Student: What is the target, and where does the binder sit?

Tutor: It is a dirigent protein from a flowering plant. The site spans several strands, neighbouring loops and a short helix.

Student: Here is the target: MAKIFFPKFLLLSLTTFIFITTKTHSFIKPISPTNLGLHKPQKLSHLRFFFHDIIGGKNQTAVRVAASPTTEKSPTGFGAVVMMDDPLTEEPESDSKIVGRAQGIYASASQTEVGFLMVLNFAFTTGKYNGSVLSVLGRNKVDSAVREMPIVGGSGLFRFASGYAQASTHSIIGLEAIVEYNVYVFHY

And the starting design, a 67-residue helical minibinder: PTFFSLVFGNPKAREFYEELMRLARAGVSSEEIERLTKEFFDENGIKFDSPEEREKVTRMFVFIAFL

Structure prediction before any mutation:
């Protein structure tokens, strides 16, 4: 009786151990947060820069890549999709130091107001954060003095970042919009 | 008035703005679009609180028309 129960219990323990160990070779396995530095205190950073969107002319940085057949009859330009690769500068002046680029799309996503879906990356090219990225997926209601959009993540030194971006229009002259960004981000 | 209050609240301004969008696609310059916009304001008695506000709204008509 005891020997029979002992072998069955041992076999069940080995099967459970094998099953656990085979699961660690799946495409997903648990890891300790300390392996990625998540035991360290988070930092709160404030980034301030100027976004330069040029939608026409010889220095164009943003181009329409899609439209609806009815976009030209829409007072909001509903259905227009714009691809951008816009410089980010320290000061509003176009010849001030470039700190990165805003790369992605924005789309007129409202039939009744000028509200843009913003899907973009702030790709930094200077200083400590060179090669790091902050990502935005948000709504830009341009009739507001200040527009707030979430930071949905980051890469490089901004890995696991979360926070928000506030946009305010600095100037619009001809085909160039210059927008002040103030970004508040938790990161490690 | 703002760009938004004009385009959504004034049928003549909306019709004018729809024509601006067609002209922008047809290759009319941003300078010509600006001139046409200021002419429209004058011809239709559209008044602004200041010269600065008129300029901001004019610049918005130009920029959004090309977007």
């Amino acid at each position: 009786m005891a020997k029979i129960f002992f072998p069955k219990f041992l076999l069940l323990s080995l099967t459970t151990f094998i099953f656990i160990t085979t699961k660690t070779h799946s495409f997903i396995k648990p890891i300790s947060p300390t392996n990625l530095g998540l035991h360290k205190p988070q930092k709160l950073s404030h980034l301030r820069f100027f976004f330069h969107d040029i939608i026409g002319g010889k220095n164009q940085t943003a181009v329409r890549v899609a439209a609806s057949p009815t976009t030209e009859k829409s007072p909001t330009g509903f259905g227009a999709v714009v691809m951008m690769d816009d410089p980010l500068t320290e000061e509003p002046e176009s010849d001030s130091k470039i700190v990165g680029r805003a790369q992605g799309i924005y789309a007129s996503a409202s039939q009744t107001e000028v509200g843009f879906l913003m899907v973009l990356n702030f790709a930094f090219t200077t200083g400590k954060y060179n090669g790091s990225v902050l990502s935005v997926l948000g709504r830009n209601k341009v009739d507001s003095a200040v527009r707030e959009m979430p930071i949905v993540g980051g890469s490089g030194l901004f890995r696991f970042a979360s926070g928000y971006a506030q946009a305010s229009t600095h100037s619009i002259i001809g085909l160039e919009a210059i927008v002040e960004y103030n970004v508040y981000v938790f990161h490690y | 008035p703002t760009f938004f209050s004009l385009v959504f609240g004034n049928p003549k301004a909306r019709e004018f703005y729809e024509e601006l969008m067609r002209l922008a696609r047809a290759g009319v310059s941003s300078e010509e679009i600006e001139r046409l916009t200021k002419e429209f304001f004058d011809e239709n008695g559209i008044k602004f609180d200041s010269p600065e506000e008129r300029e901001k709204v004019t610049r918005m008509f130009v920029f959004i028309a090309f977007l």

How are mutations judged?

Tutor: All structures and binding changes are computed predictions, not laboratory measurements. Each trial mutates the best design so far, the baseline, and is compared with it.

Student: Would R59Q strengthen the binder's grip?

Tutor: Yes, predicted binding strengthens. In binder helix 4, Gln59 keeps arginine's packing against target Ile172 and Ile173 and adds a hydrogen bond to the Gly174 backbone. A neutral amide probably suits this uncharged patch better. R59Q joins the baseline.

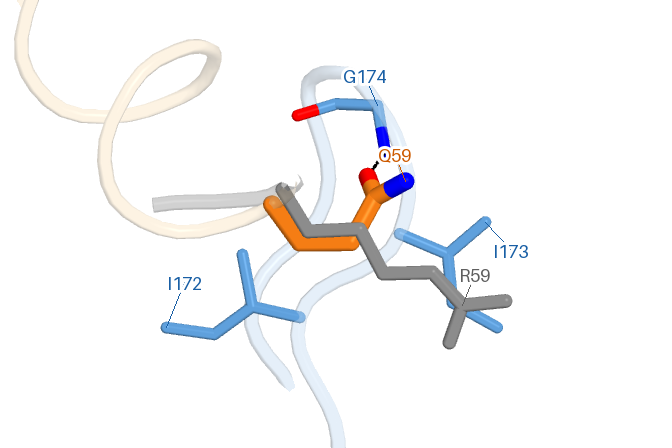
R59Q, with the old side chain gray, the new one orange, and target Ile172, Ile173 and Gly174 blue. Each close-up shows one of several predicted models, with close polar atoms joined by dashes; the text counts only contacts that most of the models share.

Student: Your verdict on L67Y: tighter, looser or the same?

Tutor: Looser, as modelled. The binder's terminal Leu67 rests against target Ile55, Tyr106 and Phe116. Tyrosine adds Ala80, Val82 and a hydrogen bond to the Ser108 backbone, but leaves Ile55. Leucine's fit in this hydrophobic patch seems worth more than the extra reach.

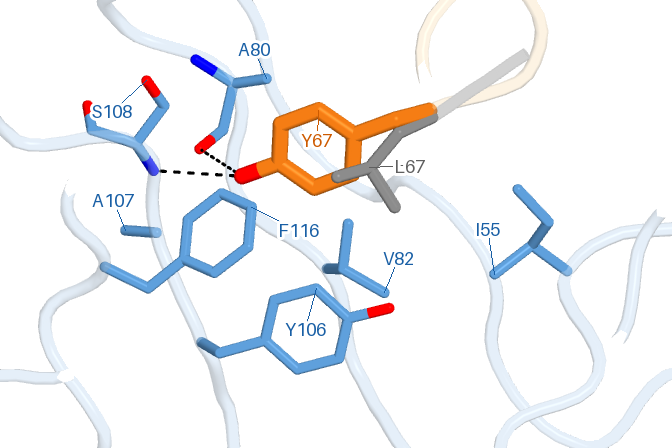
L67Y among target Ile55, Ala80, Val82, Tyr106, Ser108 and Phe116.

Student: Would you expect E18L to help engagement?

Tutor: Yes, it is predicted to help greatly. Glu18, in binder helix 2, only grazes target Lys73, whereas leucine packs against it. Lysine's long hydrocarbon stem can welcome a nonpolar neighbour, which may explain the gain. E18L is carried forward.

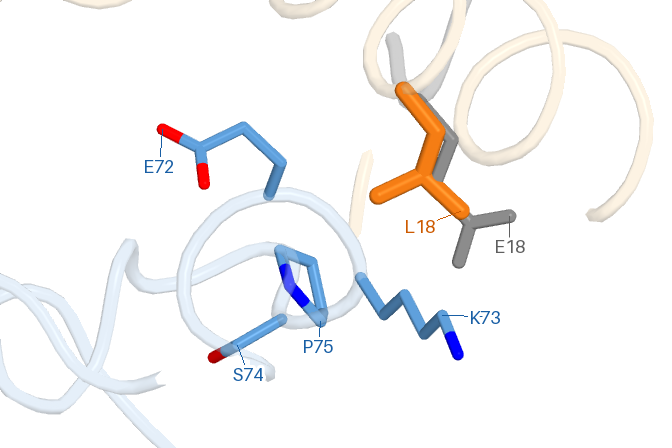
E18L beside target Glu72, Lys73, Ser74 and Pro75.

Student: Does L67E strengthen the grip?

Tutor: No, the predicted grip weakens sharply. Glutamate merely brushes target Ile55, Tyr106 and Phe116, where leucine nestles. Burying a charge is costly, so this greasy patch probably cannot accommodate it.

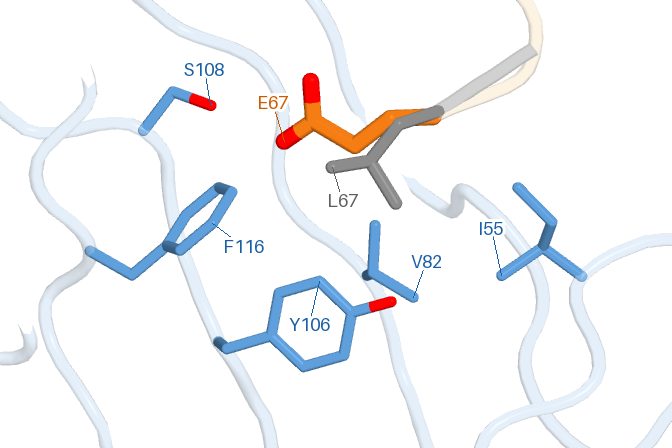
L67E with target Ile55, Val82, Tyr106 and Phe116.

Student: Is F66L tighter, looser or the same?

Tutor: Looser, by prediction. Phe66, in binder helix 4, spans target Ile55 and Leu175, while leucine reaches only Leu175. The larger ring apparently covers this surface better.

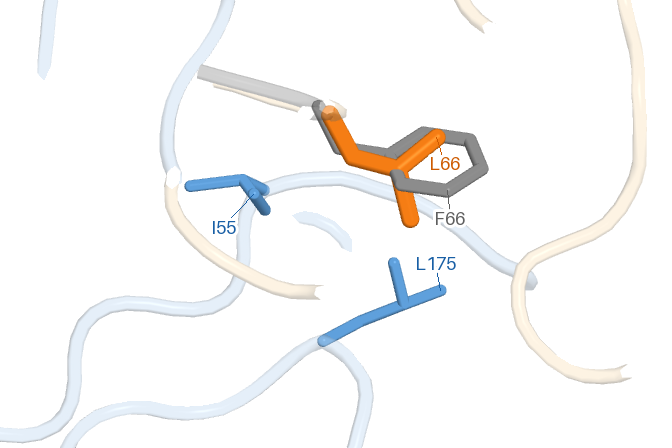
F66L near target Ile55 and Leu175.

Student: Should F4L help the binder engage?

Tutor: No, modelled engagement seems unaffected. In binder helix 1, position 4 trades target Val114, Val142 and Asp143 for Glu113. Other contacts shift too, with binder Phe3 picking up Val114, which may compensate. The baseline keeps Phe4.

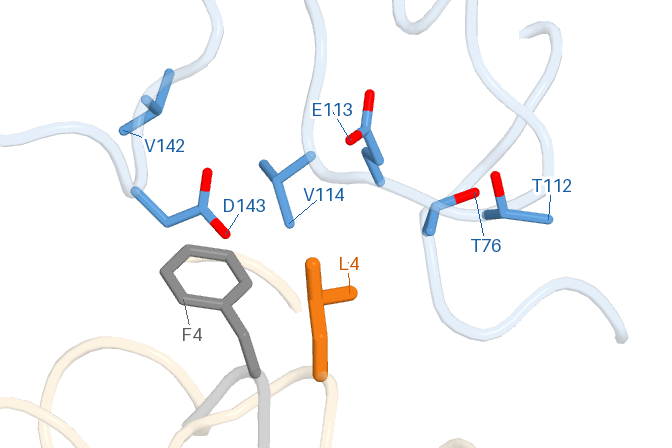
F4L with target Glu113, Val114, Val142 and Asp143.

Student: Would V7L firm up the hold?

Tutor: No, predicted binding stays roughly where it is. Leucine in helix 1 leans on target Pro75, which valine only skims, but binder Phe8 leaves Pro75 for target Thr112 and Glu113. These changes may cancel, and Val7 stays.

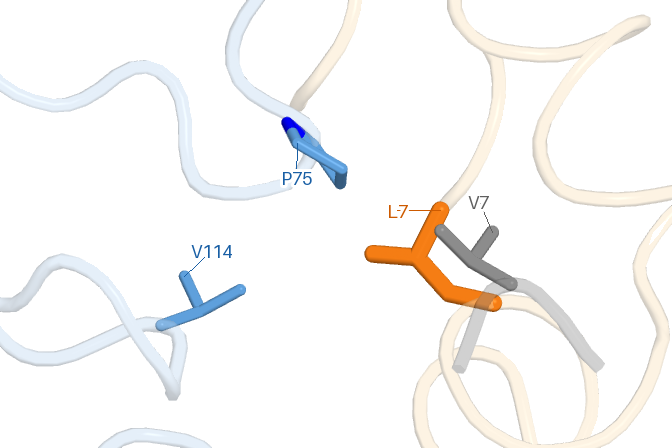
V7L beside target Pro75 and Val114.

Student: What is the verdict on V62T?

Tutor: About the same, as computed. Val62, in binder helix 4, lies against target Gly174, and the similarly sized but polar threonine hardly meets it. That contact seems to matter little, and the baseline stands.

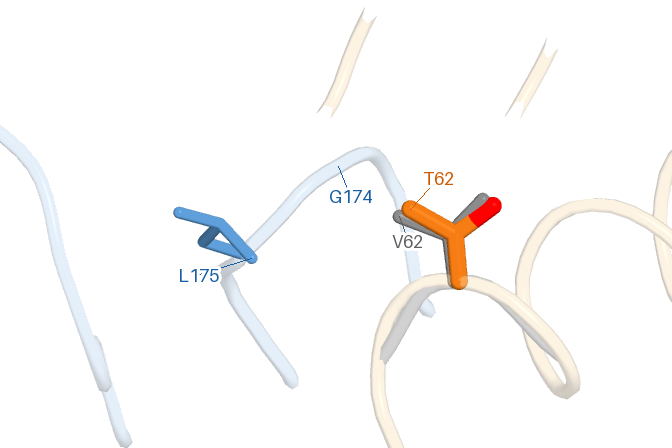
V62T near target Gly174 and Leu175.

Student: Would you expect Y17L to help?

Tutor: No, it is expected to hinder engagement severely. Both side chains reach target Pro75 from helix 2. Binder Leu18 and Met21 even gain contacts, although Phe8 loses target Val114. The contacts do not readily explain so large a drop.

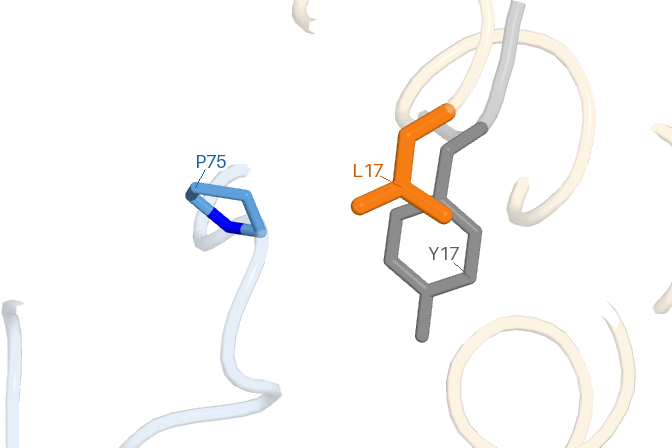
Y17L beside target Pro75.

Student: Does L18F+L67E strengthen binding?

Tutor: No, predicted binding is far weaker. Binder Phe18 extends from target Lys73 to Ser74 and Pro75, while binder Arg14 loses Pro75. Glu67 makes a backbone hydrogen bond to target Arg64 but abandons leucine's hydrophobic patch. L67E alone fares very poorly, so it could account for this, leaving Phe18's own effect unknown.

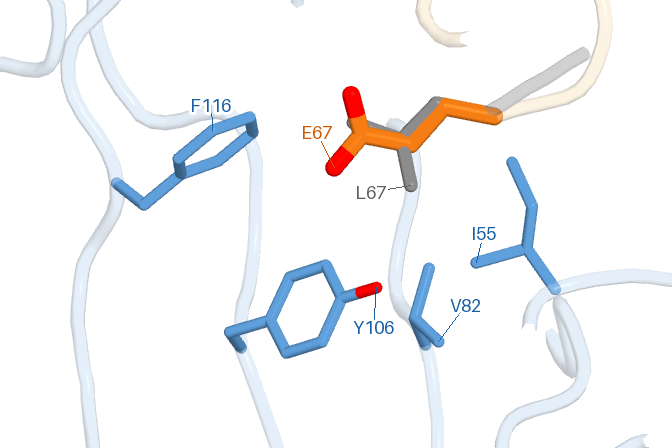
L67E among target Ile55, Val82, Tyr106 and Phe116.

Student: Tighter, looser or the same for Y17A+L18R?

Tutor: Much looser, in the prediction. Positions 17 and 18 still meet target Pro75 and Lys73 respectively, but helix 1 contacts rearrange, with binder Phe4 losing target Val142 and Asp143. Removing the ring may hurt, as with Y17L, and so may placing arginine beside lysine. This pair cannot separate the two.

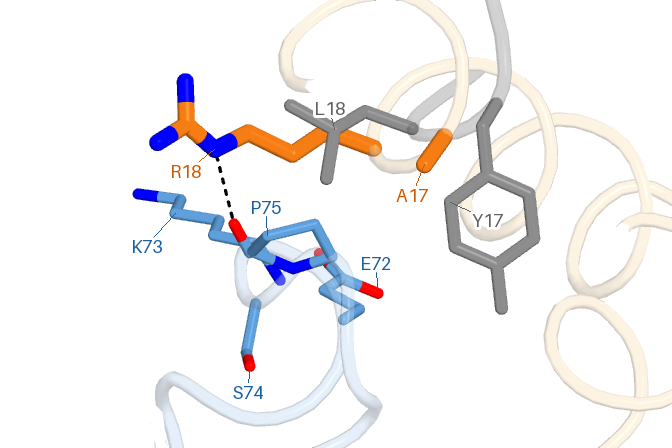
Y17A+L18R with target Glu72, Lys73, Ser74 and Pro75.

Student: Should F4E+F8L help engagement?

Tutor: Yes, it is expected to help. Glu4 gives up phenylalanine's contact with target Val142 but forms a salt bridge with Lys141 and a hydrogen bond to the Val114 backbone, despite the like charge of nearby Asp143. Leu8 keeps target Pro75 and exchanges Thr76 and Val114 for Glu113, while binder Phe3 and Val7 gain packing. The polar bonds plausibly contribute, but neither mutation is tested alone. Both enter the baseline.

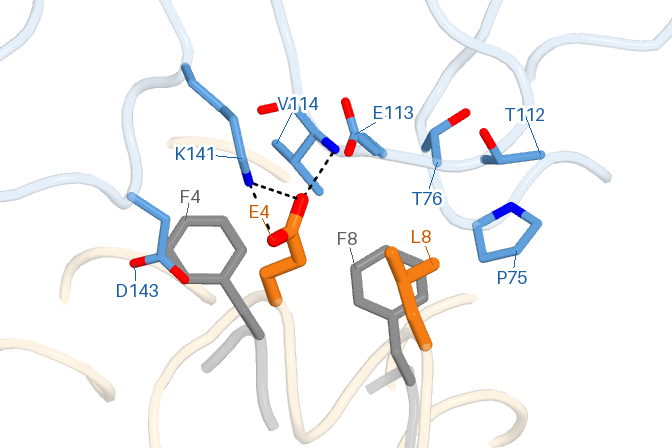
F4E+F8L with target Pro75, Glu113, Val114, Lys141 and Asp143.

Student: Would L8R strengthen the grip?

Tutor: No, it weakens the modelled grip. Leu8 sits against target Pro75 and Glu113, whereas arginine finds no lasting partner, even with that glutamate nearby. Binder Glu4 and Val7 also lose packing, suggesting that a nonpolar residue here helps seat helix 1.

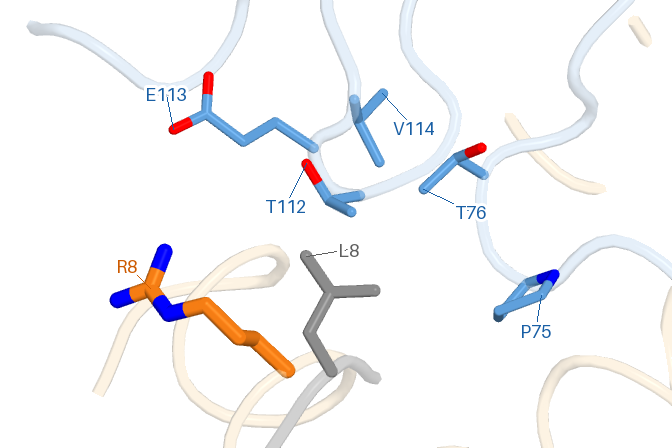
L8R near target Pro75, Glu113 and Val114.

Student: And your verdict on V7A+L8Y?

Tutor: Far looser, as predicted. Ala7 retains little of valine's contact with target Pro75. Tyr8 adds target Thr76 and Thr112, but binder Glu4 loses its Val114 packing and its backbone hydrogen bond to Asp143, and lies near the target's negative Glu113. Either mutation might unsettle the helix.

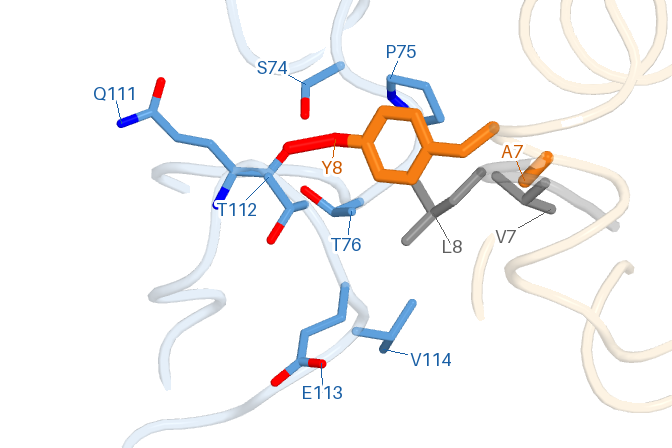
V7A+L8Y with target Pro75, Thr76, Thr112, Glu113 and Val114.

Student: Would you expect I64F to help?

Tutor: Yes, predicted engagement improves. In binder helix 4, Phe64 keeps isoleucine's contact with target Phe116 and also reaches Val142, while binder Leu67 gains target Val82. The ring probably fills this hydrophobic space better, outweighing packing lost by binder Val7 and Met60. I64F is kept.

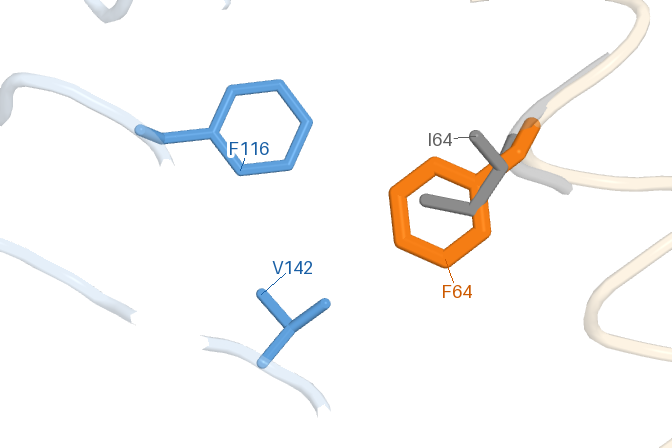
I64F beside target Phe116 and Val142.

Student: Which design ranks best overall?

Tutor: The one carrying F4E+F8L+E18L+R59Q+I64F, which ranks far above the start and has a confidently predicted interface. Its sequence is: PTFESLVLGNPKAREFYLELMRLARAGVSSEEIERLTKEFFDENGIKFDSPEEREKVTQMFVFFAFL

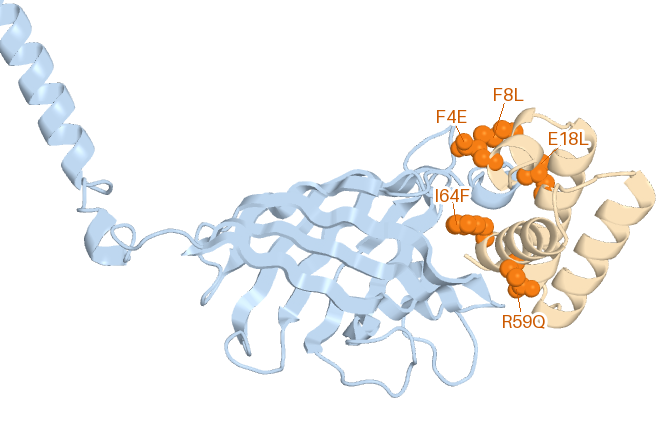
The whole final complex, with the target pale blue, the binder pale orange and the mutated side chains as orange spheres.

Student: So what does this target want from a binder?

Tutor: The predictions favor a hydrophobic face around binder helix 4. Phe63, never varied here, covers target Ile55, Ile172 and Leu175. Aromatic rings suit positions 64 and 66, and leucine suits 67, against target Ile55, Tyr106 and Phe116. A second patch, around target Lys73 and Pro75, favors binder Tyr17, Leu18 and a nonpolar residue at 8. Polar side chains fit where they find partners: Gln59 with the target's Gly174 backbone, and Glu4, tested alongside Leu8, with target Lys141.

The predictions disfavor glutamate or tyrosine at binder position 67, arginine at 8, smaller residues at 17 or 66, and V7A+L8Y together. Extra contacts alone are no guarantee, especially when they cost existing ones.